Antibody variants against olivetolic acid cyclase

Target, olivetolic acid cyclase from Cannabis sativa: MAVKHLIVLKFKDEITEAQKEEFFKTYVNLVNIIPAMKDVYWGKDVTQKNKEEGYTHIVEVTFESVETIQDYIIHPAHVGFGDVYRSFWEKLLIFDYTPRK

Starting antibody Fv: VH: QVQLVQSGAEVKKPGASVKVSCKASGYNLNNAVDHWVRQAPGQGLEWMGWIFPVFGLTNYAQKVQGRVTMTADTSTSTAYMDLRSLRSDDTAVYYCARLGYSGELDVWGQGTTVTVSS VL: DIVMTQTPLSLSVTPGQPASISCKSSQSLVDSDGTNLLYWYLQKPGQPPQLLIYEASNRFSGVPDRFSGSGSGTDFTLKISRVEAEDVGIYYCMQFVDTPLTFGQGTKVEIK

This is the structural model for those sequences.
């Protein structure tokens, strides 16, 4: 059953727009390296209904199953991405779900 | 089996350069972050930087910024650390290490001794 | 830079007795998911460092259960319940919250 992996994030205040673009361009390229990742989309919060929480961006990845998320989590390229970019984000919220309807 | 094997010891004069190699086996070097750490005689561990070959990304410690270049040759599965304009305080054992799943440096090369003396 | 301070810098231990090493950081090592990004390494004489404990309290594969890690935030401890001759070397803590990666100054453990 397909699973959506959502990452909602807030960057640290010192991170520039160019650095954010690099971050997302690099993340999206993981789909070319990690077979478990099927689709990647990202975007900026356009309505800002929850701006007091500070989250500004979202990433969405599709996996074929919960088991394939584990393959992604332990993949060296994903681990390396986290190492390289950990200093960019202030906080993350991660949610994995199976779409209904 | 995951393994990192480094090049042999080097003796250099001040102002020269050294290039240390780190051959990886048992994993895909291109998709992994390779860290470099050095240890001066009788001293602790000092991080020098990392390379992430698939993205062409590097990050160098401020102390060696401008004097170090880290590269990888994926066809030979070998990472390199090139340190230029050597000084006597660059005398150290240089280690390569792989970033592991939980953010740890889980596999280390055997170390390469670089001695800088006049 | 995050400063890592180890105490003591040297221990001389009778075989079979416990040992305890403290590591304090100048900043919190807690990641956004609550994980403490603190690591313990042992460097035996003439060898590269080897991982003992990851994420403050988890033993790495193959590490004997006499090694245990604890602590959170800025204060961490490595304990060896019964020191053996093979445990001789220098113990380092390391943080992985931010670059530059930084290590404690090391604790030398000897058998007396």

The site is mostly helical. VH Trp50, Phe52, Val54 and Phe55 cover a largely nonpolar patch that includes target Leu30, Ile33, Ala77, Gly80 and Val84. Nearby, VH His35 hydrogen-bonds to target Asp83, and VL Asp31 forms a salt bridge with target Arg86.

Antibody residues always carry VH or VL, and all others belong to the target. Numbering is sequential along each chain. Each variant is made from the baseline, the best design so far, and compared with it. All structures and outcomes here are computed predictions, untested by experiment.

What does VL D98S do to the starting design?

Prediction: The rank is essentially unchanged. VL Asp98 only grazes Ser87, and serine makes no lasting contact, so this peripheral charge seems to matter little. The starting design remains the baseline.

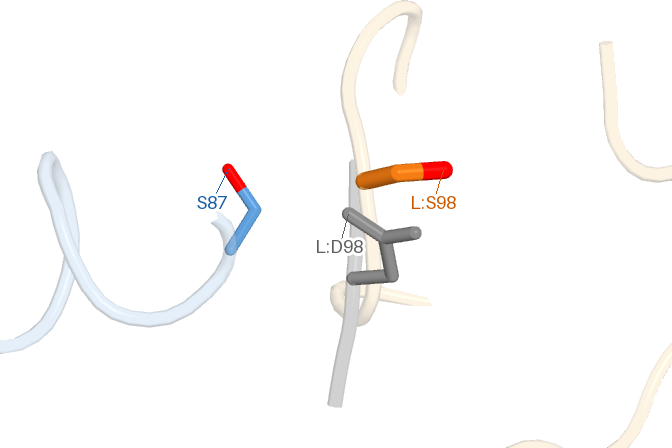
VL D98S beside target Ser87, with the old side chain gray, the new one orange and the target blue. The close-ups each come from a single predicted structure, whose polar contacts are dashed; some don't hold up in repeat predictions, and the text doesn't count them.

How do VL D31W and VL F96Q fare together?

Prediction: This variant ranks about level with the baseline and is set aside. VL Trp31 trades the salt bridge for packing against Arg86 and Trp89. VL Gln96 keeps the backbone hydrogen bond to Arg86 but loses the ring's packing on Asp83 and Arg86. Gains and losses may cancel.

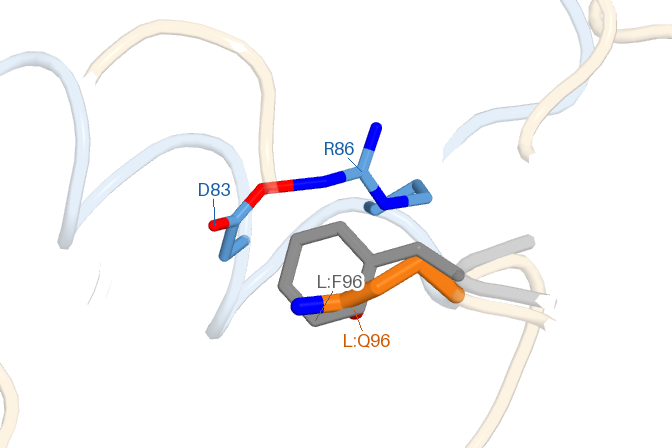
VL F96Q with target Asp83 and Arg86.

What follows from enlarging a ring with VH F52W?

Prediction: The modelled interface holds steady. Tryptophan keeps the contacts with Ala77, Gly80 and Val84 and adds Thr26 and Phe81. The salt bridge from VL Asp31 to Arg86 disappears, perhaps offsetting the wider coverage. The baseline keeps phenylalanine.

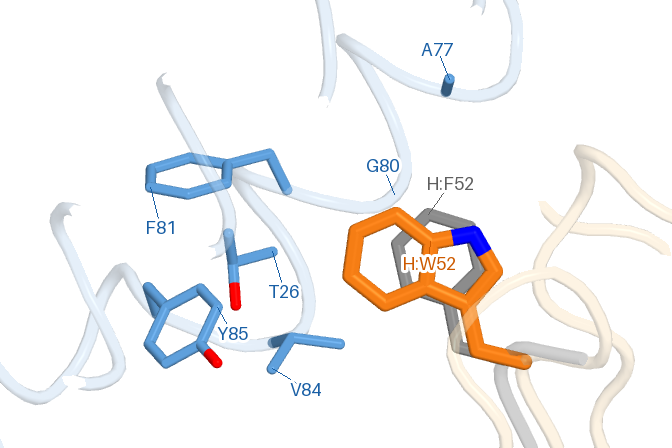
VH F52W among target Thr26, Ala77, Gly80, Phe81 and Val84.

What happens when VH L99R introduces a positive charge?

Prediction: The variant ranks higher and becomes the baseline. Arginine lies against Val79 and Asp83 as leucine does, and adds a salt bridge to Asp83. It also approaches the like-charged Arg86, which loses its pairing with VL Asp31, while VH Leu57 and VH Tyr101 gain packing. The benefit may come from this wider rearrangement as much as from the charge.

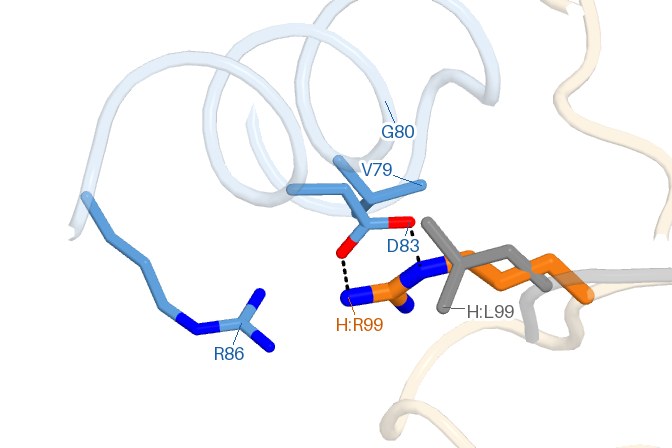
VH L99R with target Val79, Gly80, Asp83 and Arg86.

How does the new baseline respond to VH V33K with VH R99H?

Prediction: The modelled interface deteriorates sharply, and the pair is dropped. The antibody can no longer be placed reliably, so its new contacts are unknown. Lysine may fit poorly where valine meets Gly80, and histidine is a shorter, mostly uncharged partner for Asp83, but neither mutation can be blamed alone.

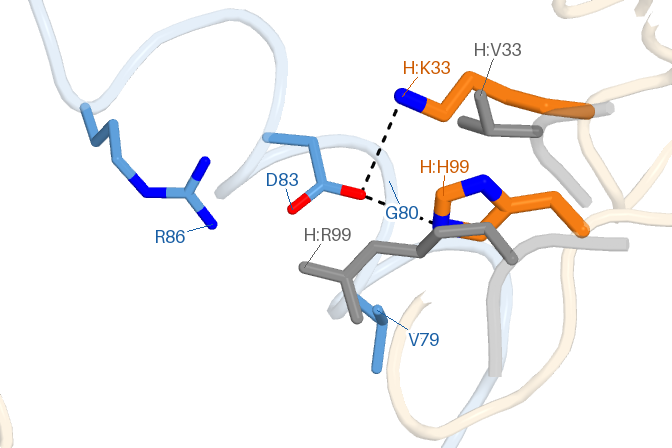
VH V33K and VH R99H with target Val79, Gly80, Asp83 and Arg86.

What about VH R99V combined with VL V97L?

Prediction: There is little change in rank, and the baseline stands. VH Val99 only brushes Val79 and Asp83, and VL Leu97 is as marginal to Arg86 as the valine it replaces. Arginine's salt bridge goes, but VH His35 and VL Asp31 regain their bonds to Asp83 and Arg86, respectively, which may compensate.

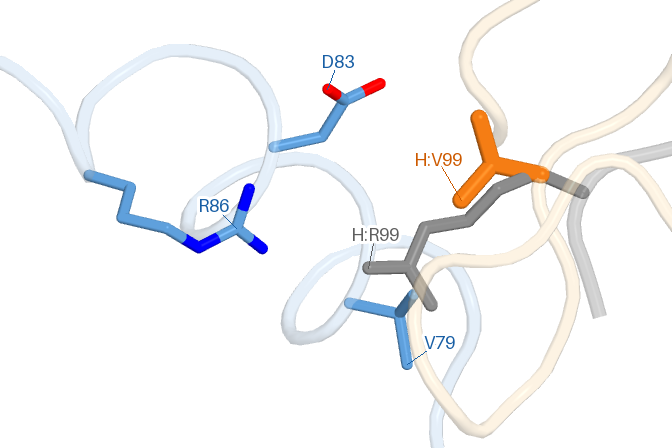
VH R99V near target Val79, Asp83 and Arg86.

Does removing a hydroxyl through VH Y101F change anything?

Prediction: The variant ranks about the same. Phenylalanine rests on Ile73, Ile74 and Val79 just as tyrosine does, suggesting that the hydroxyl contributes little. Tyrosine stays.

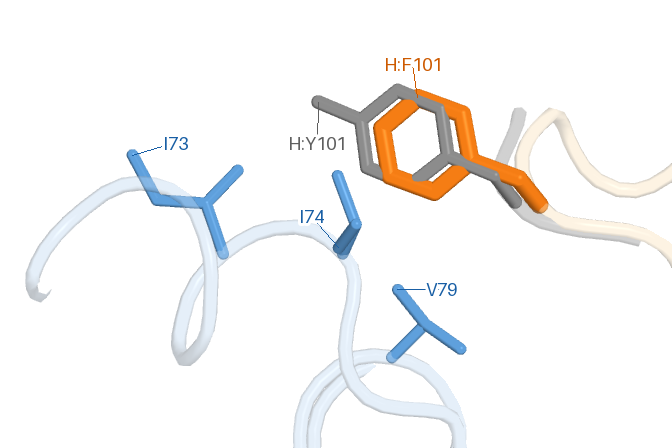
VH Y101F with target Ile73, Ile74 and Val79.

What is the effect of turning an amide into an acid with VH N31D?

Prediction: It ranks lower and is not kept. The backbone hydrogen bond with Ala77 survives and aspartate touches His75, while VH Tyr101 loses Ile73. A charge may be costly to shield from water here, though the contacts offer no clear explanation.

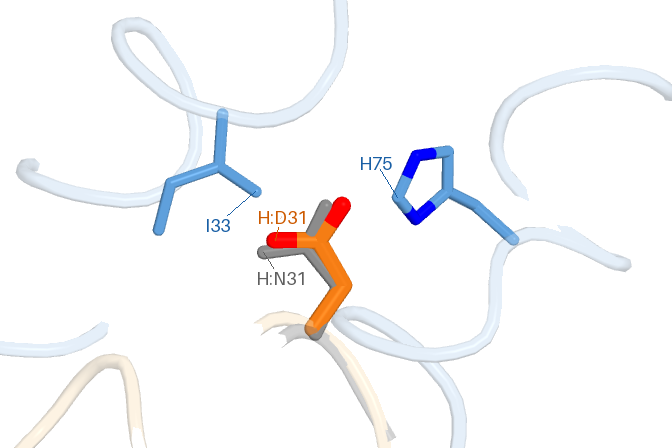
VH N31D near target Ile33 and His75.

Where does VH N31Y with VL N36S rank?

Prediction: It ranks lower than the baseline, which stays in place. VH Tyr31 leans on Ile33 and lacks the backbone hydrogen bond with Ala77, while VH Val54 loses its own contact with Ile33. The ring may displace that valine. VL position 36 has no stable target contact before or after, but an indirect effect cannot be excluded.

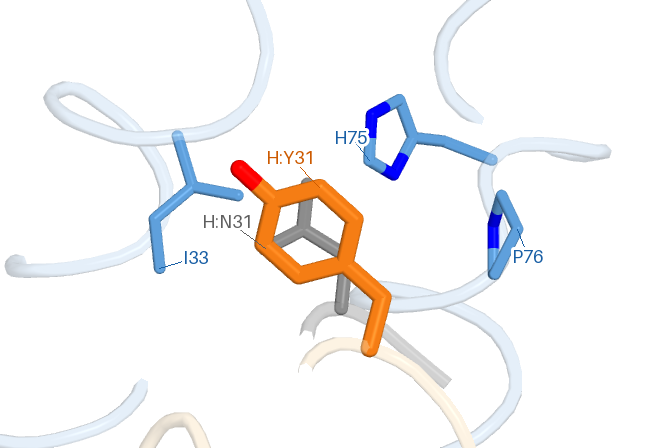
VH N31Y with target Ile33, His75 and Pro76.

How does VH F52I, from a ring to a branched side chain, affect the design?

Prediction: The modelled interface deteriorates. Isoleucine retains Gly80 but loses Ala77 and Val84, and VH Phe55 shifts from Asn29 and Ile33 toward Phe81. A broad ring probably suits the flat surface around Gly80, which has no side chain. The mutation is discarded.

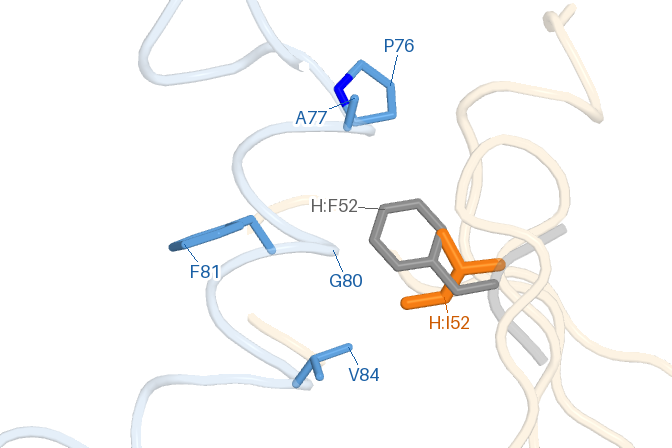
VH F52I facing target Ala77, Gly80, Phe81 and Val84.

What comes of VH Y101R?

Prediction: The rank hardly moves, and the baseline is retained. Arginine keeps Ile74 but gives up Ile73 and Val79, which suggests that tyrosine's wider packing here is dispensable.

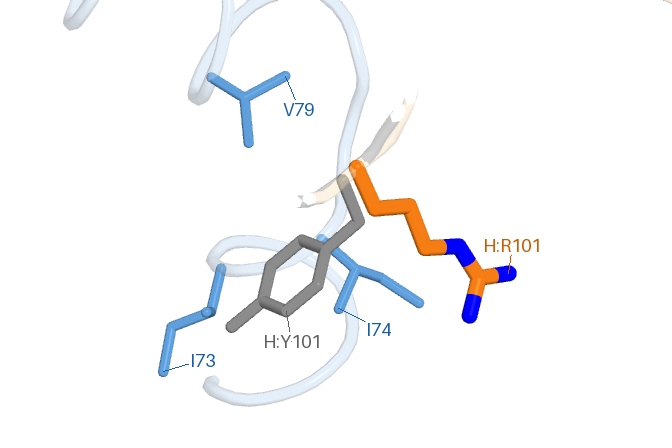
VH Y101R beside target Ile73, Ile74 and Val79.

What happens when VH R99Y exchanges a charge for an aromatic ring?

Prediction: The modelled interface improves, making this variant the baseline. Tyrosine leaves Asp83, keeps Val79, settles against Ile74 and Pro76, and hydrogen-bonds to the Ile74 backbone. VH Tyr101 moves from Ile73 and Ile74 to Pro76. The new fit, together with removal of a positive charge near Arg86, plausibly outweighs the lost salt bridge.

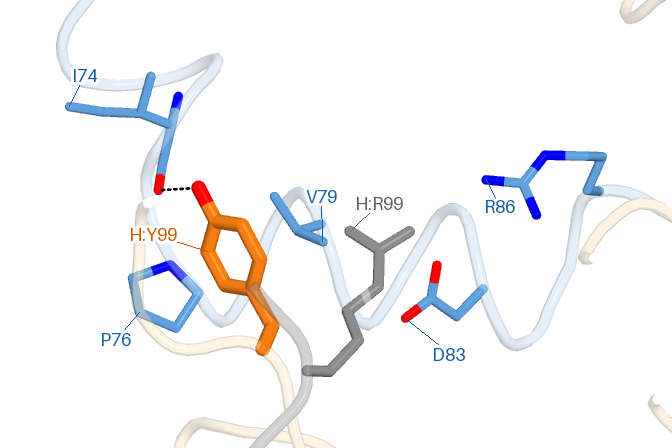
VH R99Y with target Ile74, Pro76, Val79, Asp83 and Arg86.

How much difference does the extra carbon of VH V54L make?

Prediction: The variant ranks far lower, so valine stays. VH Val54 sits against Ile33, whereas with leucine no dependable arrangement of the complex emerges. The spot may need a compact side chain, but there are no new contacts to confirm this.

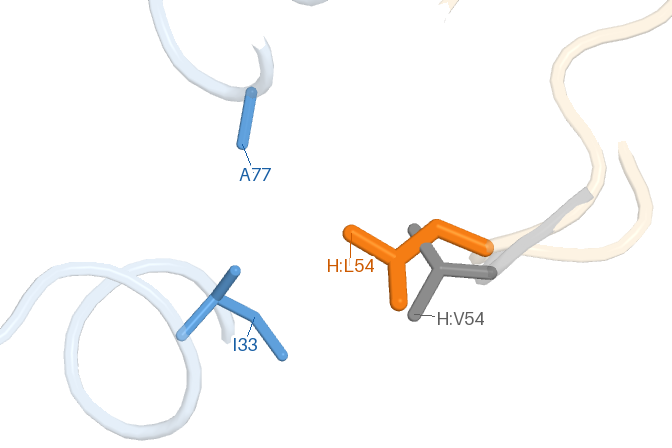
VH V54L with target Ile33 and Ala77.

What results from pairing VH N31I with VL S32W?

Prediction: The pair ranks roughly even with the baseline and is not carried forward. VH Ile31 keeps Ile33 and adds Pro76 but loses the backbone bond with Ala77. VL Trp32 replaces serine's hydrogen bond to Trp89 and contact with Lys91 by packing on Trp89, Leu92 and Ile94. VH Tyr99 also loses Pro76 and its bond to Ile74, so added nonpolar contact may merely balance the losses.

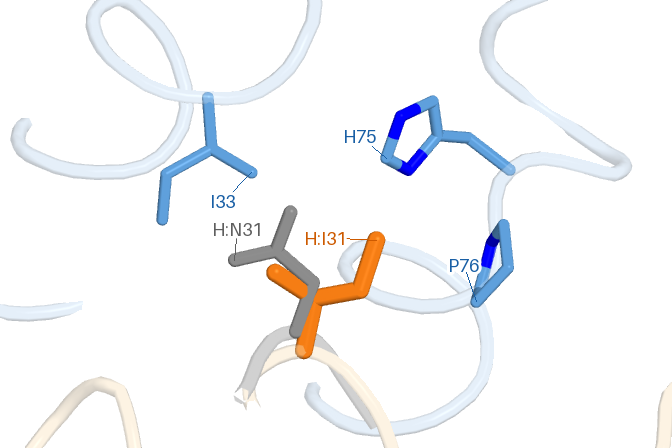
VH N31I near target Ile33, His75 and Pro76.

What does adding a hydroxyl through VL F96Y do?

Prediction: The modelled interface deteriorates greatly, and phenylalanine is retained. Tyrosine preserves the Asp83 packing and the backbone bond to Arg86, and even adds a hydrogen bond to Asp83 and packing on Arg86. Meanwhile VH Tyr99 shifts toward Asp83, losing Pro76 and its bond to Ile74. The previous variant tolerates those losses, so the contacts do not explain the size of the drop.

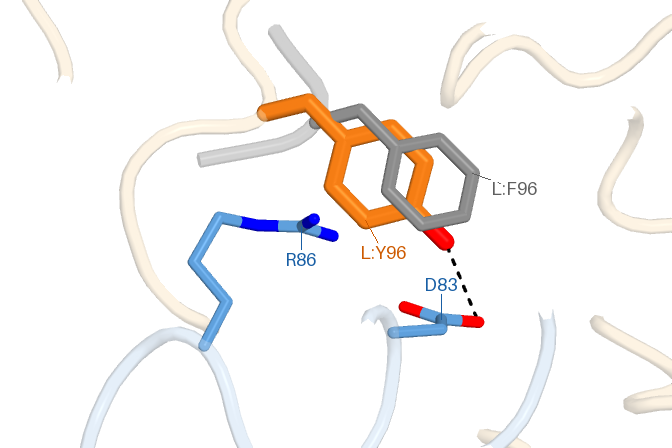
VL F96Y beside target Asp83 and Arg86.

How does VH V33L fare alongside VH F52W?

Prediction: The variant ranks slightly higher and becomes the baseline. VH Leu33 extends beyond Gly80 to Asp83 and Val84, and VH Trp52 again adds Thr26 and Phe81. VH Asn31 exchanges Ile33 and its Ala77 bond for contact with His75. Fuller coverage of the helix may explain the small gain. Tryptophan alone is neutral in an earlier baseline and leucine is untested alone, so the credit stays with the pair.

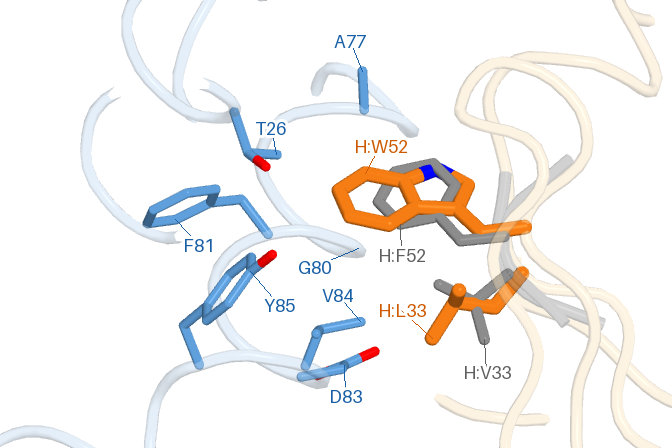
VH V33L and VH F52W with target Thr26, Ala77, Gly80, Phe81, Asp83 and Val84.

What is the outcome of VH N31F with VH E104V?

Prediction: This pair ranks much lower and is dropped. VH Phe31 adds Ile33 and Pro76 to the His75 contact. VH Val104 removes a negative charge near Asp83 and makes no persistent contact itself. Both look helpful locally, yet VH Tyr99 leaves Ile74 and Pro76 for Gly80 and Asp83. That shift may contribute, and either mutation could cause it.

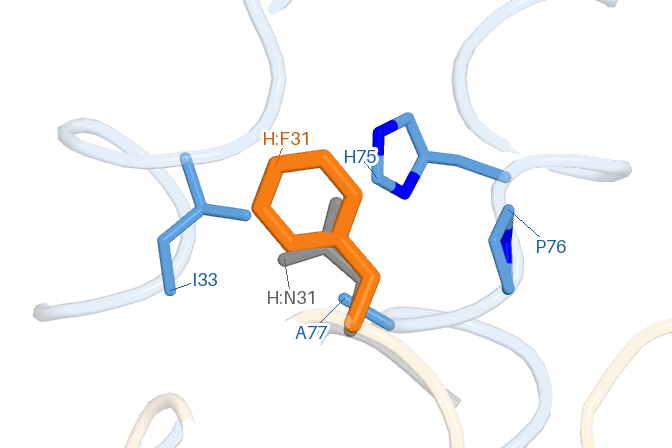
VH N31F among target Ile33, His75, Pro76 and Ala77.

How does the design respond to VH W52L with VL F96K?

Prediction: The modelled interface deteriorates severely, leaving the baseline in place. No trustworthy placement on the target is found. Leucine probably covers less of the surface around Gly80 than tryptophan, and lysine replaces the ring on Asp83 with a positive charge near Arg86. Their separate effects are unknown.

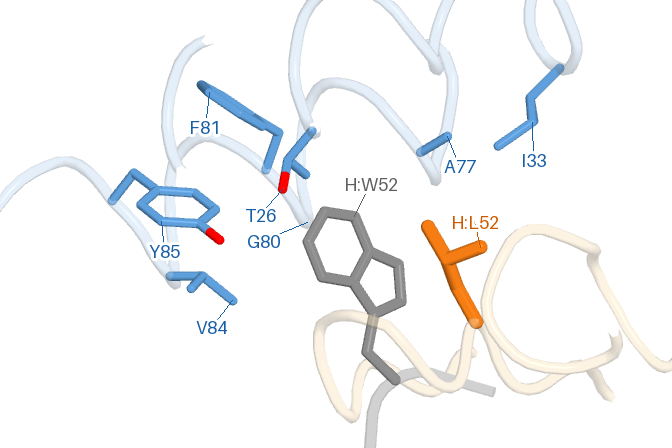
VH W52L with target Thr26, Ala77, Gly80, Phe81 and Val84.

The best design overall differs from the start by VH V33L, VH F52W and VH L99Y. It ranks far higher than the start, and its interface is predicted with confidence.

Its sequence: VH: QVQLVQSGAEVKKPGASVKVSCKASGYNLNNALDHWVRQAPGQGLEWMGWIWPVFGLTNYAQKVQGRVTMTADTSTSTAYMDLRSLRSDDTAVYYCARYGYSGELDVWGQGTTVTVSS VL: DIVMTQTPLSLSVTPGQPASISCKSSQSLVDSDGTNLLYWYLQKPGQPPQLLIYEASNRFSGVPDRFSGSGSGTDFTLKISRVEAEDVGIYYCMQFVDTPLTFGQGTKVEIK

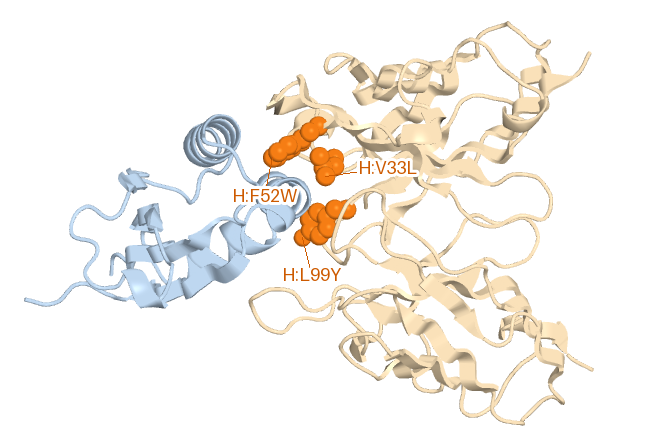
The final complex, with the target pale blue, the antibody pale orange and the side chains that differ from the start as orange spheres.

Against this target, the predictions favor broad nonpolar coverage of the helix around Gly80 and Val84, supplied by VH Trp50 and an aromatic ring at VH position 52, with a slight edge for VH Trp52 paired with VH Leu33. At VH position 99 they favor tyrosine, which reaches Ile74, Pro76 and Val79, over a salt bridge to Asp83. A compact VH Val54 and the ring of VH Phe55 cover target Ile33, while VL Phe96 lies against Asp83 and VL Asp31 pairs with Arg86. VH position 101 and VL position 98 tolerate the substitutions tried.

The predictions disfavor leucine at VH position 54, tyrosine at VL position 96, isoleucine at VH position 52 and aspartate at VH position 31. Aromatics at VH position 31 and lysine at VH position 33 or VL position 96 also appear in lower-ranked variants, though only alongside other mutations. On this surface, neither a conservative substitution nor an added contact assures a better modelled interface.